The target is a predicted Fe-Mo cluster-binding protein of the NifX family, from Marinitoga.

Target sequence: MKIAIPLIENLGEDSRISEHFGHAPYFGFINLKEDKNYDLNIIKNPLMEHSPGEVPAYLHENGVNLLIAKGIGGRAITFFEQLGIQVIRGANGKVKEIMEALKENMLKDREYKVKEHFHEHVNHDCKNH

Starting minibinder: SLDEFIDSLTAEELKAFVKILWEAIQNSDGLSEEYRFWLADLYERFLNAYKEKDPEYDDWDFN

A model of the two together, with the target as the first chain:
């Protein structure tokens, strides 16, 4: 699975997510493996100024399946979804922290699904980290 | 204060700073990590101020 994270800097895993996905100076491209390990490649965003749809198209051309964003609106989400790119909104912090949180949620979702088959667990959306 | 300086700028002046800071960030490999953190913070502050002051800015990212 290939993930894009818009970044305000290039400091490897210490890079912070940008508040503005379309005006981020960098993109972090992440290949997330089945064992939850990942590779990170940070590149300069070539689209300093852009029209609606250009950033989604750029990420689609780079094989992105998932965008993790801090802030993003419904019009932009529609463009991403039309290209088959899922969006996680409301992320914050550094790449390392974001990927740790994603990994925790994937493990918790798997445990939740097992519990739903055998238990009455009611609310995974209220989990804190 | 820096906030007072930023607030005093026109939308056109803010846009110019945003372009300068974008280029500075993308060419910052020779700077310390601390200066790169600071430069990135500065960019987002100017970008946010520009978006607030430009009545013709189409913020499709957030709409």
């Amino acid at each position: 699975m290939k993930i894009a994270i818009p970044l305000i800097e290039n400091l490897g895993e210490d890079s912070r997510i940008s508040e503005h996905f379309g005006h981020a100076p960098y993109f972090g491209f992440i290949n997330l493996k089945e064992d939850k390990n990942y590779d990170l490649n940070i590149i300069k965003n070539p689209l300093m100024e852009h029209s609606p749809g250009e950033v989604p198209a750029y990420l689609h051309e780079n094989g992105v399946n998932l965008l993790i964003a801090k802030g993003i609106g419904g019009r932009a989400i529609t463009f991403f979804e039309q290209l088959g790119i899922q969006v996680i909104r409301g992320a914050n912090g550094k790449v390392k922290e974001i990927m740790e949180a994603l990994k925790e949620n994937m493990l918790k979702d798997r445990e939740y699904k097992v519990k739903e088959h055998f238990h009455e667990h009611v609310n995974h959306d209220c989990k804190n980290h | 204060s820096l906030d007072e300086f930023i607030d005093s700028l026109t939308a056109e002046e803010l846009k110019a700073f945003v372009k300068i800071l974008w280029e500075a960030i993308q060419n910052s490999d020779g700077l310390s990590e601390e200066y790169r953190f600071w430069l990135a913070d500065l960019y987002e502050r100017f970008l946010n101020a520009y978006k607030e002051k430009d009545p013709e800015y189409d913020d499709w990212d957030f709409n």

Every structure and binding outcome here is computed from modelled interfaces, not measured.

## Round 1: K19L and F62K

We begin with two edits to the binder. K19, on helix 2, lies against the target's M48 and forms a salt bridge with its E49. F62, in the tail, touches target H20 and G71.

The pair ranks worse, so the starting design remains the parent. L19 keeps M48 but loses the salt bridge, and K62 makes only a backbone hydrogen bond to target G73. Either the lost charge pairing or the lost ring could be responsible.

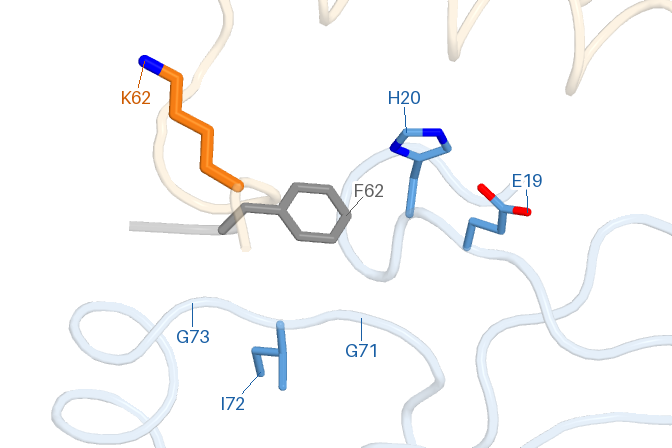
F62K near target H20, G71 and G73, with the old side chain gray, the new one orange and target residues blue. Dashes in these pictures mark polar contacts in a single prediction; the text goes by what most predictions agree on, which may be fewer bonds.

## Round 2: E44H

E44, on helix 3, touches the target's I8 and E19 and hydrogen-bonds to S18 and the E19 backbone, despite sharing E19's negative charge.

Predicted binding is reduced. Histidine keeps the packing but drops the hydrogen bonds, and binder D41 loses its salt bridge to target R16. Those bonds apparently outweigh any relief from repulsion.

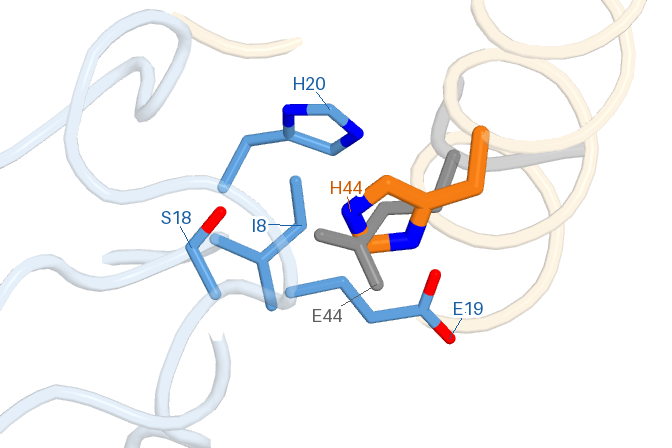
E44H beside target I8, S18 and E19.

## Round 3: I25H

I25, on helix 2, rests on the target's P25 and Y26, and its backbone hydrogen-bonds to Y26.

This variant is inferior by the score. The model cannot place it reliably, so we have no new contacts to read. A polar ring may be a poor substitute for a branched hydrocarbon against proline and tyrosine.

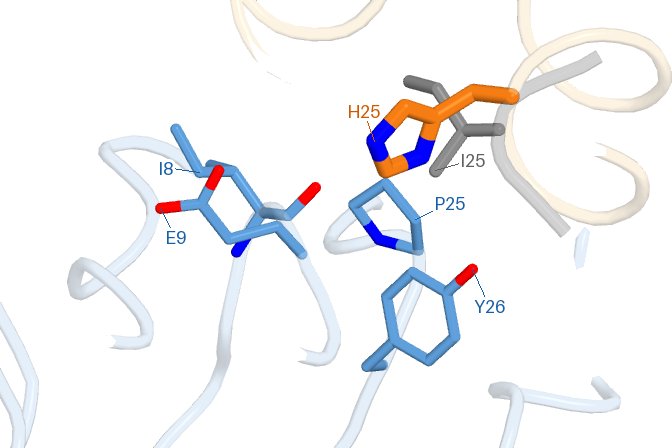
I25H next to target P25 and Y26.

## Round 4: F37R

F37, on helix 3, lies against the target's R16 and hydrogen-bonds to it through the backbone.

The edit is expected to enhance affinity greatly, and this design becomes the parent. R37 forms a salt bridge with target E9 and leans on L11. A long side chain with a positive tip plausibly suits this mixed acidic and greasy patch, even with the target's positive R16 and K94 close by. Elsewhere, binder K51, D61 and F62 give up some contacts.

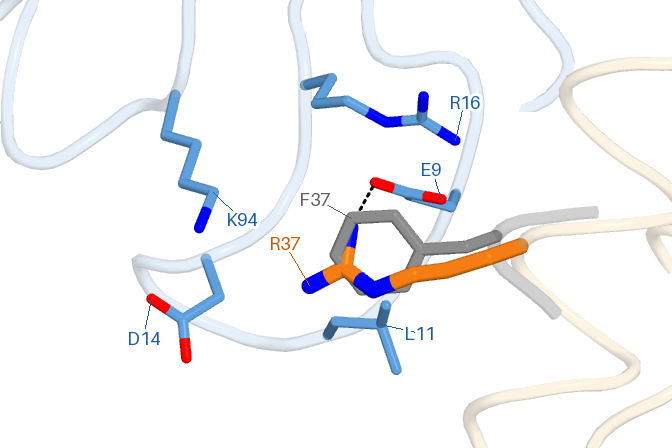
F37R among target E9, L11, R16 and K94.

## Round 5: E33A and W60L

E33, on helix 3, touches the target's L11. W60, in the tail, now rests on target R75 and F79.

Together the edits rank better, and both are carried forward. A33 hardly reaches L11. L60 nestles among target P52, P56, R75, A76 and F79, with a backbone hydrogen bond to H50, while binder D58, D59 and D61 gain contacts. The smaller leucine may let the tail settle more snugly, but we cannot separate that from the edit at 33.

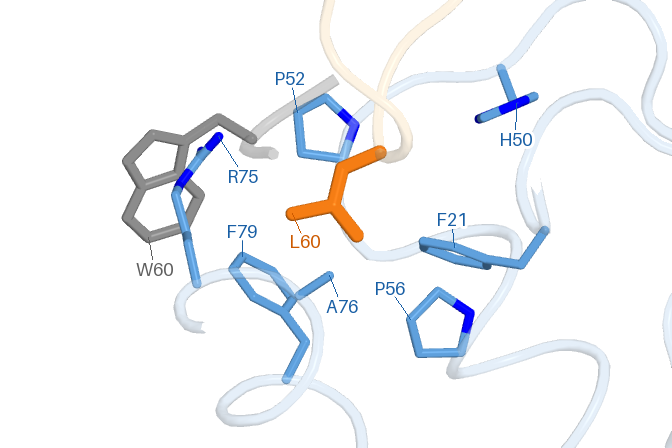
W60L among target P52, P56, R75, A76 and F79, with the old binder laid onto the new pose.

## Round 6: R37Y

In this parent, R37 touches the target's L11 and makes a backbone hydrogen bond to R16. Its salt bridge to E9 no longer shows.

Tyrosine ranks worse. Yet it touches more, lying against target E9, L11 and R16 and adding a hydrogen bond to the D14 backbone. The contacts do not explain the result, although arginine's charge may still help near these acidic residues.

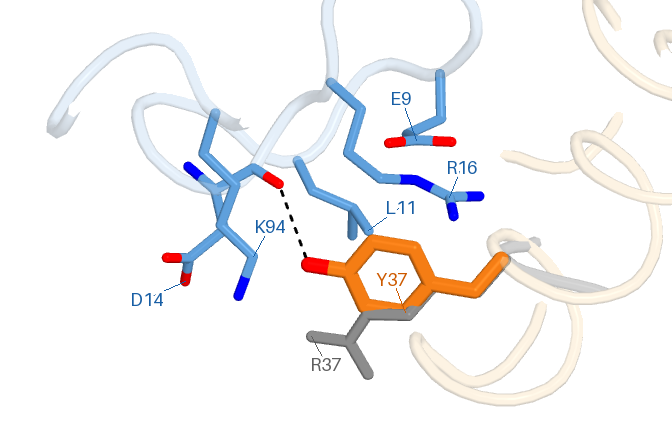
R37Y beside target E9, L11, D14 and R16.

## Round 7: L47H

L47, on helix 3, sits against the target's H20 and H23.

Predicted binding is essentially unchanged, and the parent keeps leucine. H47 touches the same histidines. Binder Y43 gains contact with target H23 as Y57 and D58 lose theirs, so the changes may roughly cancel.

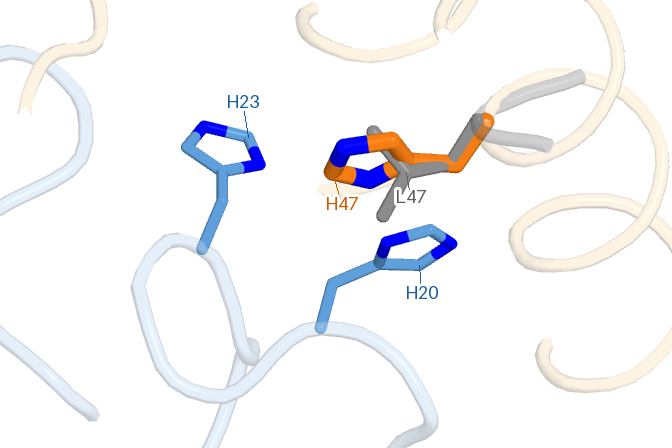
L47H against target H20 and H23.

## Round 8: L60I and F62G

L60 occupies the patch formed by target P52, P56, R75, A76 and F79. F62 now lies on target H23 and H50, pairing its backbone with that of H50.

The combination is expected to reduce affinity. I60 trades P52 for target F21 and loses its backbone bond to H50. G62 still bonds to H50 but has no side chain to pack. The altered branching, the missing ring or a floppier tail could each contribute.

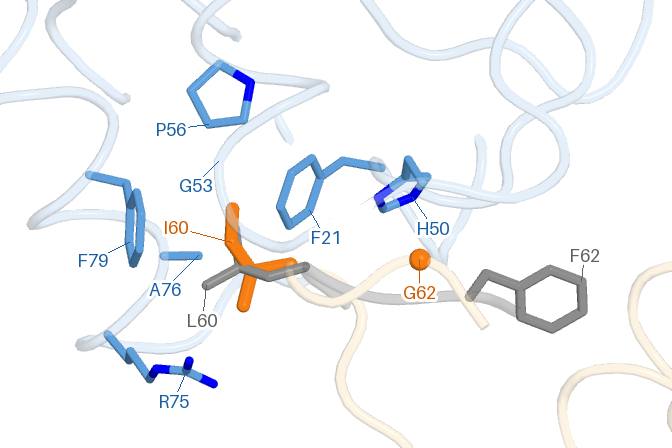
L60I and F62G near target F21, H50, P56 and F79.

## Round 9: Y43F and L47M

Both positions are on helix 3. Y43 rests on the target's P25 and hydrogen-bonds to the H23 backbone, while L47 touches H20 and H23.

By the score, this design is far inferior. M47 retains leucine's partners and F43 retains P25, but the hydrogen bond disappears with the hydroxyl. That makes Y43F the likelier cause, though it is not tested alone.

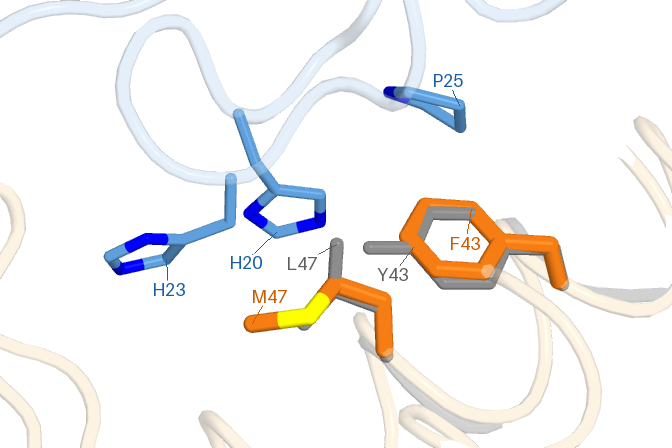
Y43F and L47M beside target H20, H23 and P25.

## Round 10: D41E and Y57T

D41, on helix 3, forms a salt bridge with the target's R16. Y57, in the tail, hydrogen-bonds to target H20 and H23 and lies against H23.

Predicted binding is sharply reduced. E41 only grazes R16, and T57 finds no lasting partner. Salt bridges from binder D29 to target K44 and from binder D58 to target R75 also go. Reach seems to matter, with glutamate perhaps too long and threonine too short.

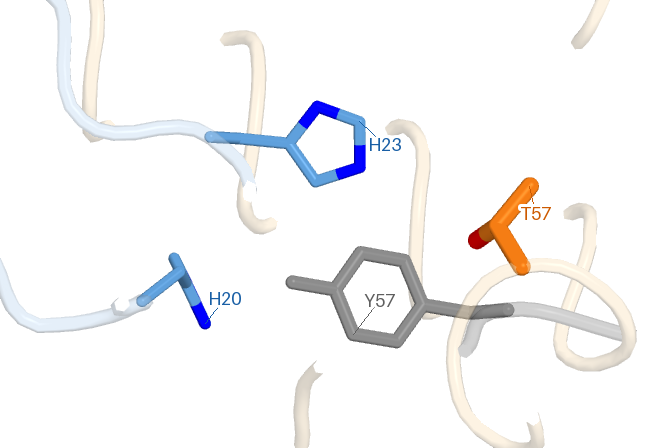
Y57T near target H20 and H23.

## Round 11: D59Y

D59, in the tail, touches the target's F21.

The variant ranks worse. Y59 makes no consistent contact, and its neighbours Y57 and D58 lose hydrogen bonds to target H23. Rather than packing against F21, the large ring seems to unsettle the tail.

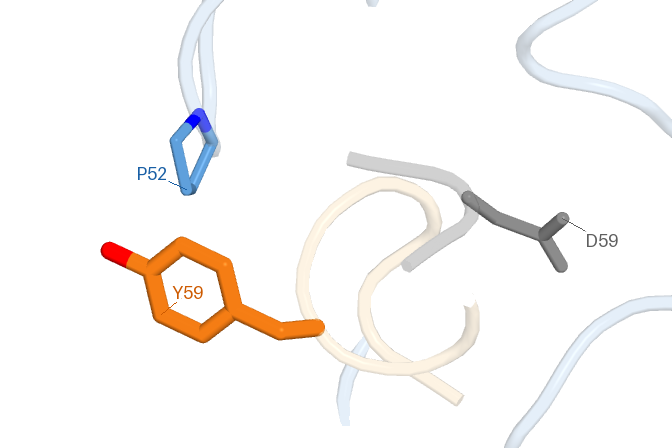
D59Y near target P52, with the old binder laid onto the new pose.

## Round 12: D58L and F62L

D58 pairs with the target's R75 and makes a backbone hydrogen bond to H23. F62 lies on target H23 and H50.

The double leucine is inferior by the score. L58 touches H23 but cannot form the salt bridge, and L62 merely brushes target H20, F21 and the G71 to G73 loop. Binder Y57, D59 and L60 lose contacts too, suggesting that the tail's residues hold one another in place.

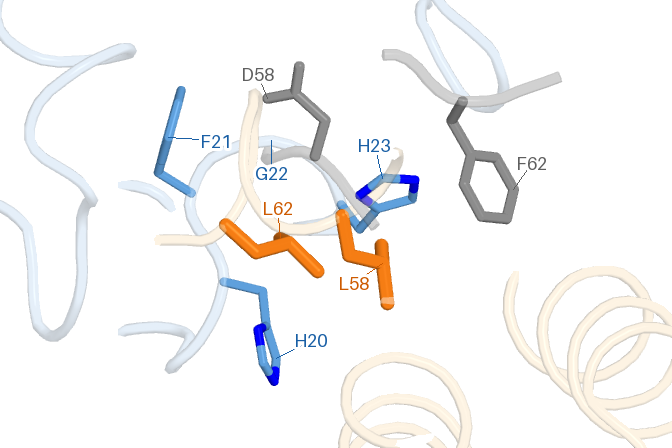
D58L and F62L near target H20, F21 and H23, with the old binder laid onto the new pose.

## Round 13: A40K and L60R

A40, on helix 3, fits against the target's I8 and E9. L60 sits in the largely nonpolar patch around target P56 and F79.

These edits are expected to reduce affinity greatly. No dependable pose emerges, so any explanation is tentative. Lysine may be too large for alanine's space, and arginine would bring a positive charge next to target R75.

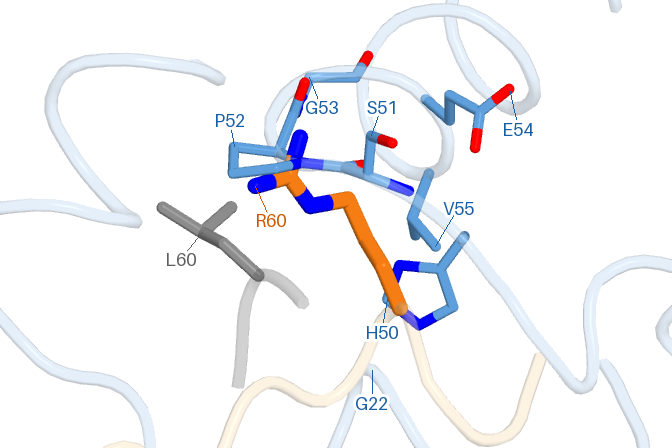
L60R near target H50, P52 and V55, with the variant laid onto the earlier design's pose.

## Round 14: A33V

A33 only just reaches the target's L11.

Valine ranks about level with the parent and is not kept. It does pack against L11, while binder D29 loses its salt bridge to target K44. Extra nonpolar contact here seems to bring little net benefit.

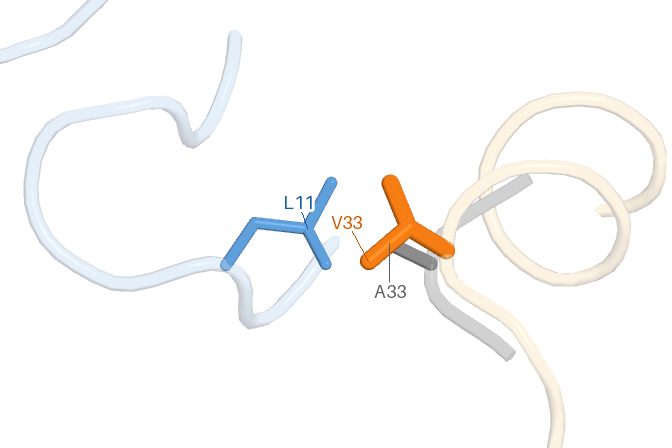
A33V beside target L11.

## Round 15: I25L and D58E

I25 lies on the target's P25 and Y26, and D58 holds target R75 and H23.

Although both edits are chemically conservative, the design ranks far worse. L25 keeps P25 and the backbone bond but no longer packs on Y26. E58 has no stable contact, and binder Y57 and D59 lose some of theirs. Side-chain shape probably matters at one or both positions.

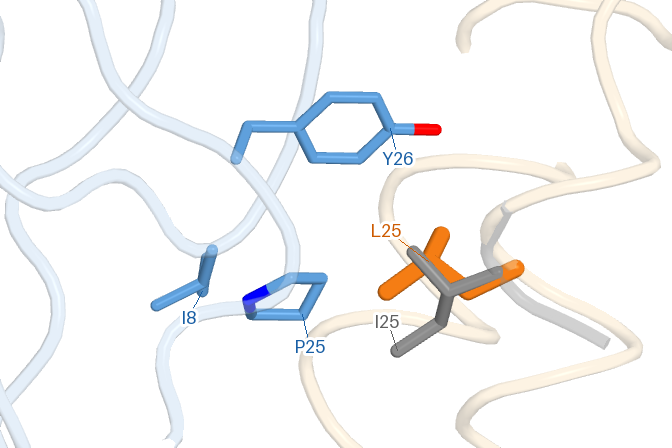
I25L beside target P25 and Y26.

## Round 16: K51Y

K51, on helix 3, makes only glancing contact with the target's H20.

With tyrosine, predicted binding is reduced. Y51 packs against H20 and hydrogen-bonds to target H23, but the salt bridges from binder K19 to target E49 and binder D29 to target K44 vanish. The local gain may cost a better fit elsewhere.

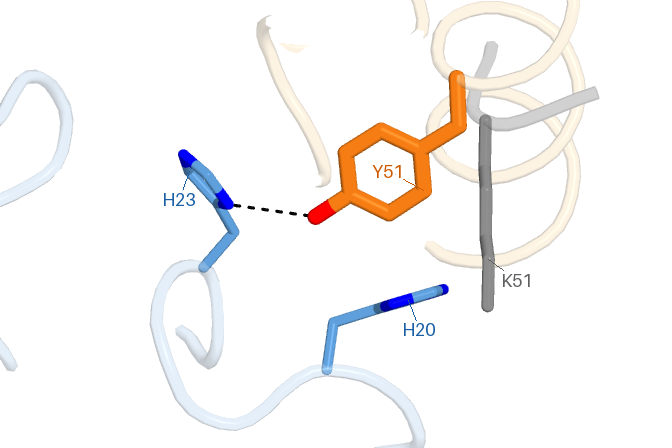
K51Y beside target H20 and H23.

## Round 17: Q26N and A40L

Q26, on helix 2, hydrogen-bonds to the backbone of target P25 and N45 and also engages K44. A40 sits against target I8 and E9.

The result is far inferior by the score, and its pose is too uncertain to interpret. Asparagine may fall short of glutamine's partners, or leucine may crowd the interface. Crowding would also fit the round with A40K, but neither edit at 40 is isolated.

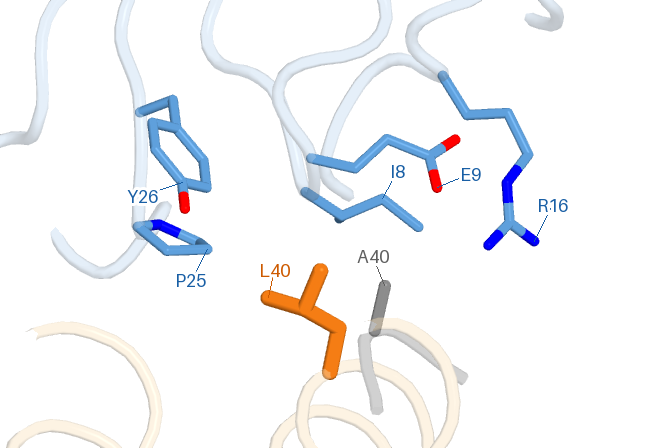
A40L near target I8, E9 and P25.

## Round 18: R37M and L47A

R37 contacts the target's L11 and R16, and L47 spans target H20 and H23.

Predicted binding falls steeply. M37 preserves arginine's contacts, without the charge. A47 reaches only H20, and binder Y57 and D58 lose hydrogen bonds to H23. The missing charge, the missing bulk or both may account for the drop.

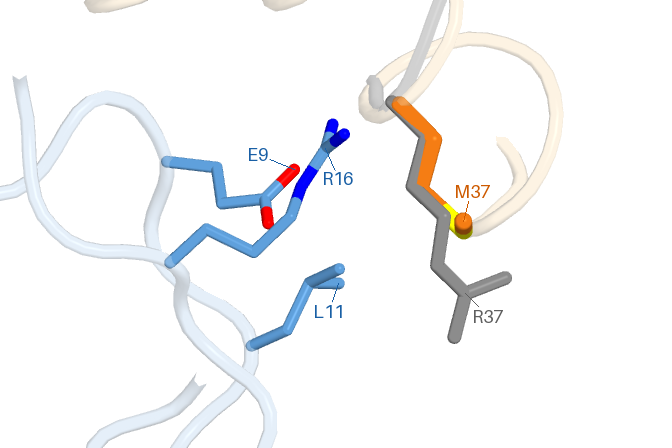
R37M beside target E9, L11 and R16.

## What this target wants

The best design comes from round 5 and carries E33A, F37R and W60L. It ranks far better than the start, and its interface is predicted with confidence.

Final sequence: SLDEFIDSLTAEELKAFVKILWEAIQNSDGLSAEYRRWLADLYERFLNAYKEKDPEYDDLDFN

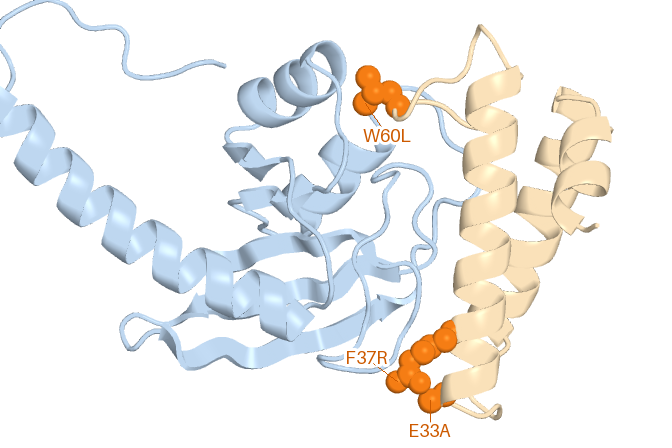
The final complex, with the target pale blue, the binder pale orange and the side chains that differ from the start as orange spheres.

On binder helix 2, the predictions favor isoleucine at 25 against target P25 and Y26, and retain Q26 for hydrogen bonds to the target backbone. W22, never edited, packs broadly between target H23 and M48. K19 and the loop residue D29 pair with target E49 and K44.

On helix 3, the clearest preference is for arginine over an aromatic ring at 37, near target E9 and L11. The predictions also favor E44 by target E19 and, from paired edits only, a small residue at 40, D41 for target R16 and the Y43 hydroxyl for the H23 backbone. There is some freedom at 33, with alanine or valine, and at 47, with leucine or histidine.

In the tail, the favored arrangement has Y57 and F62 against the target's histidines, D58 paired with target R75, aspartate at 59, and leucine at 60 in the patch around target P56 and F79. Most of that evidence also comes from paired edits.

The predictions argue against bulk at 40, positive charge at 60, tyrosine at 37, 51 or 59, and edits that strip away established hydrogen bonds and salt bridges. Against this target, even a conservative swap or an added contact can leave the modelled interface worse off.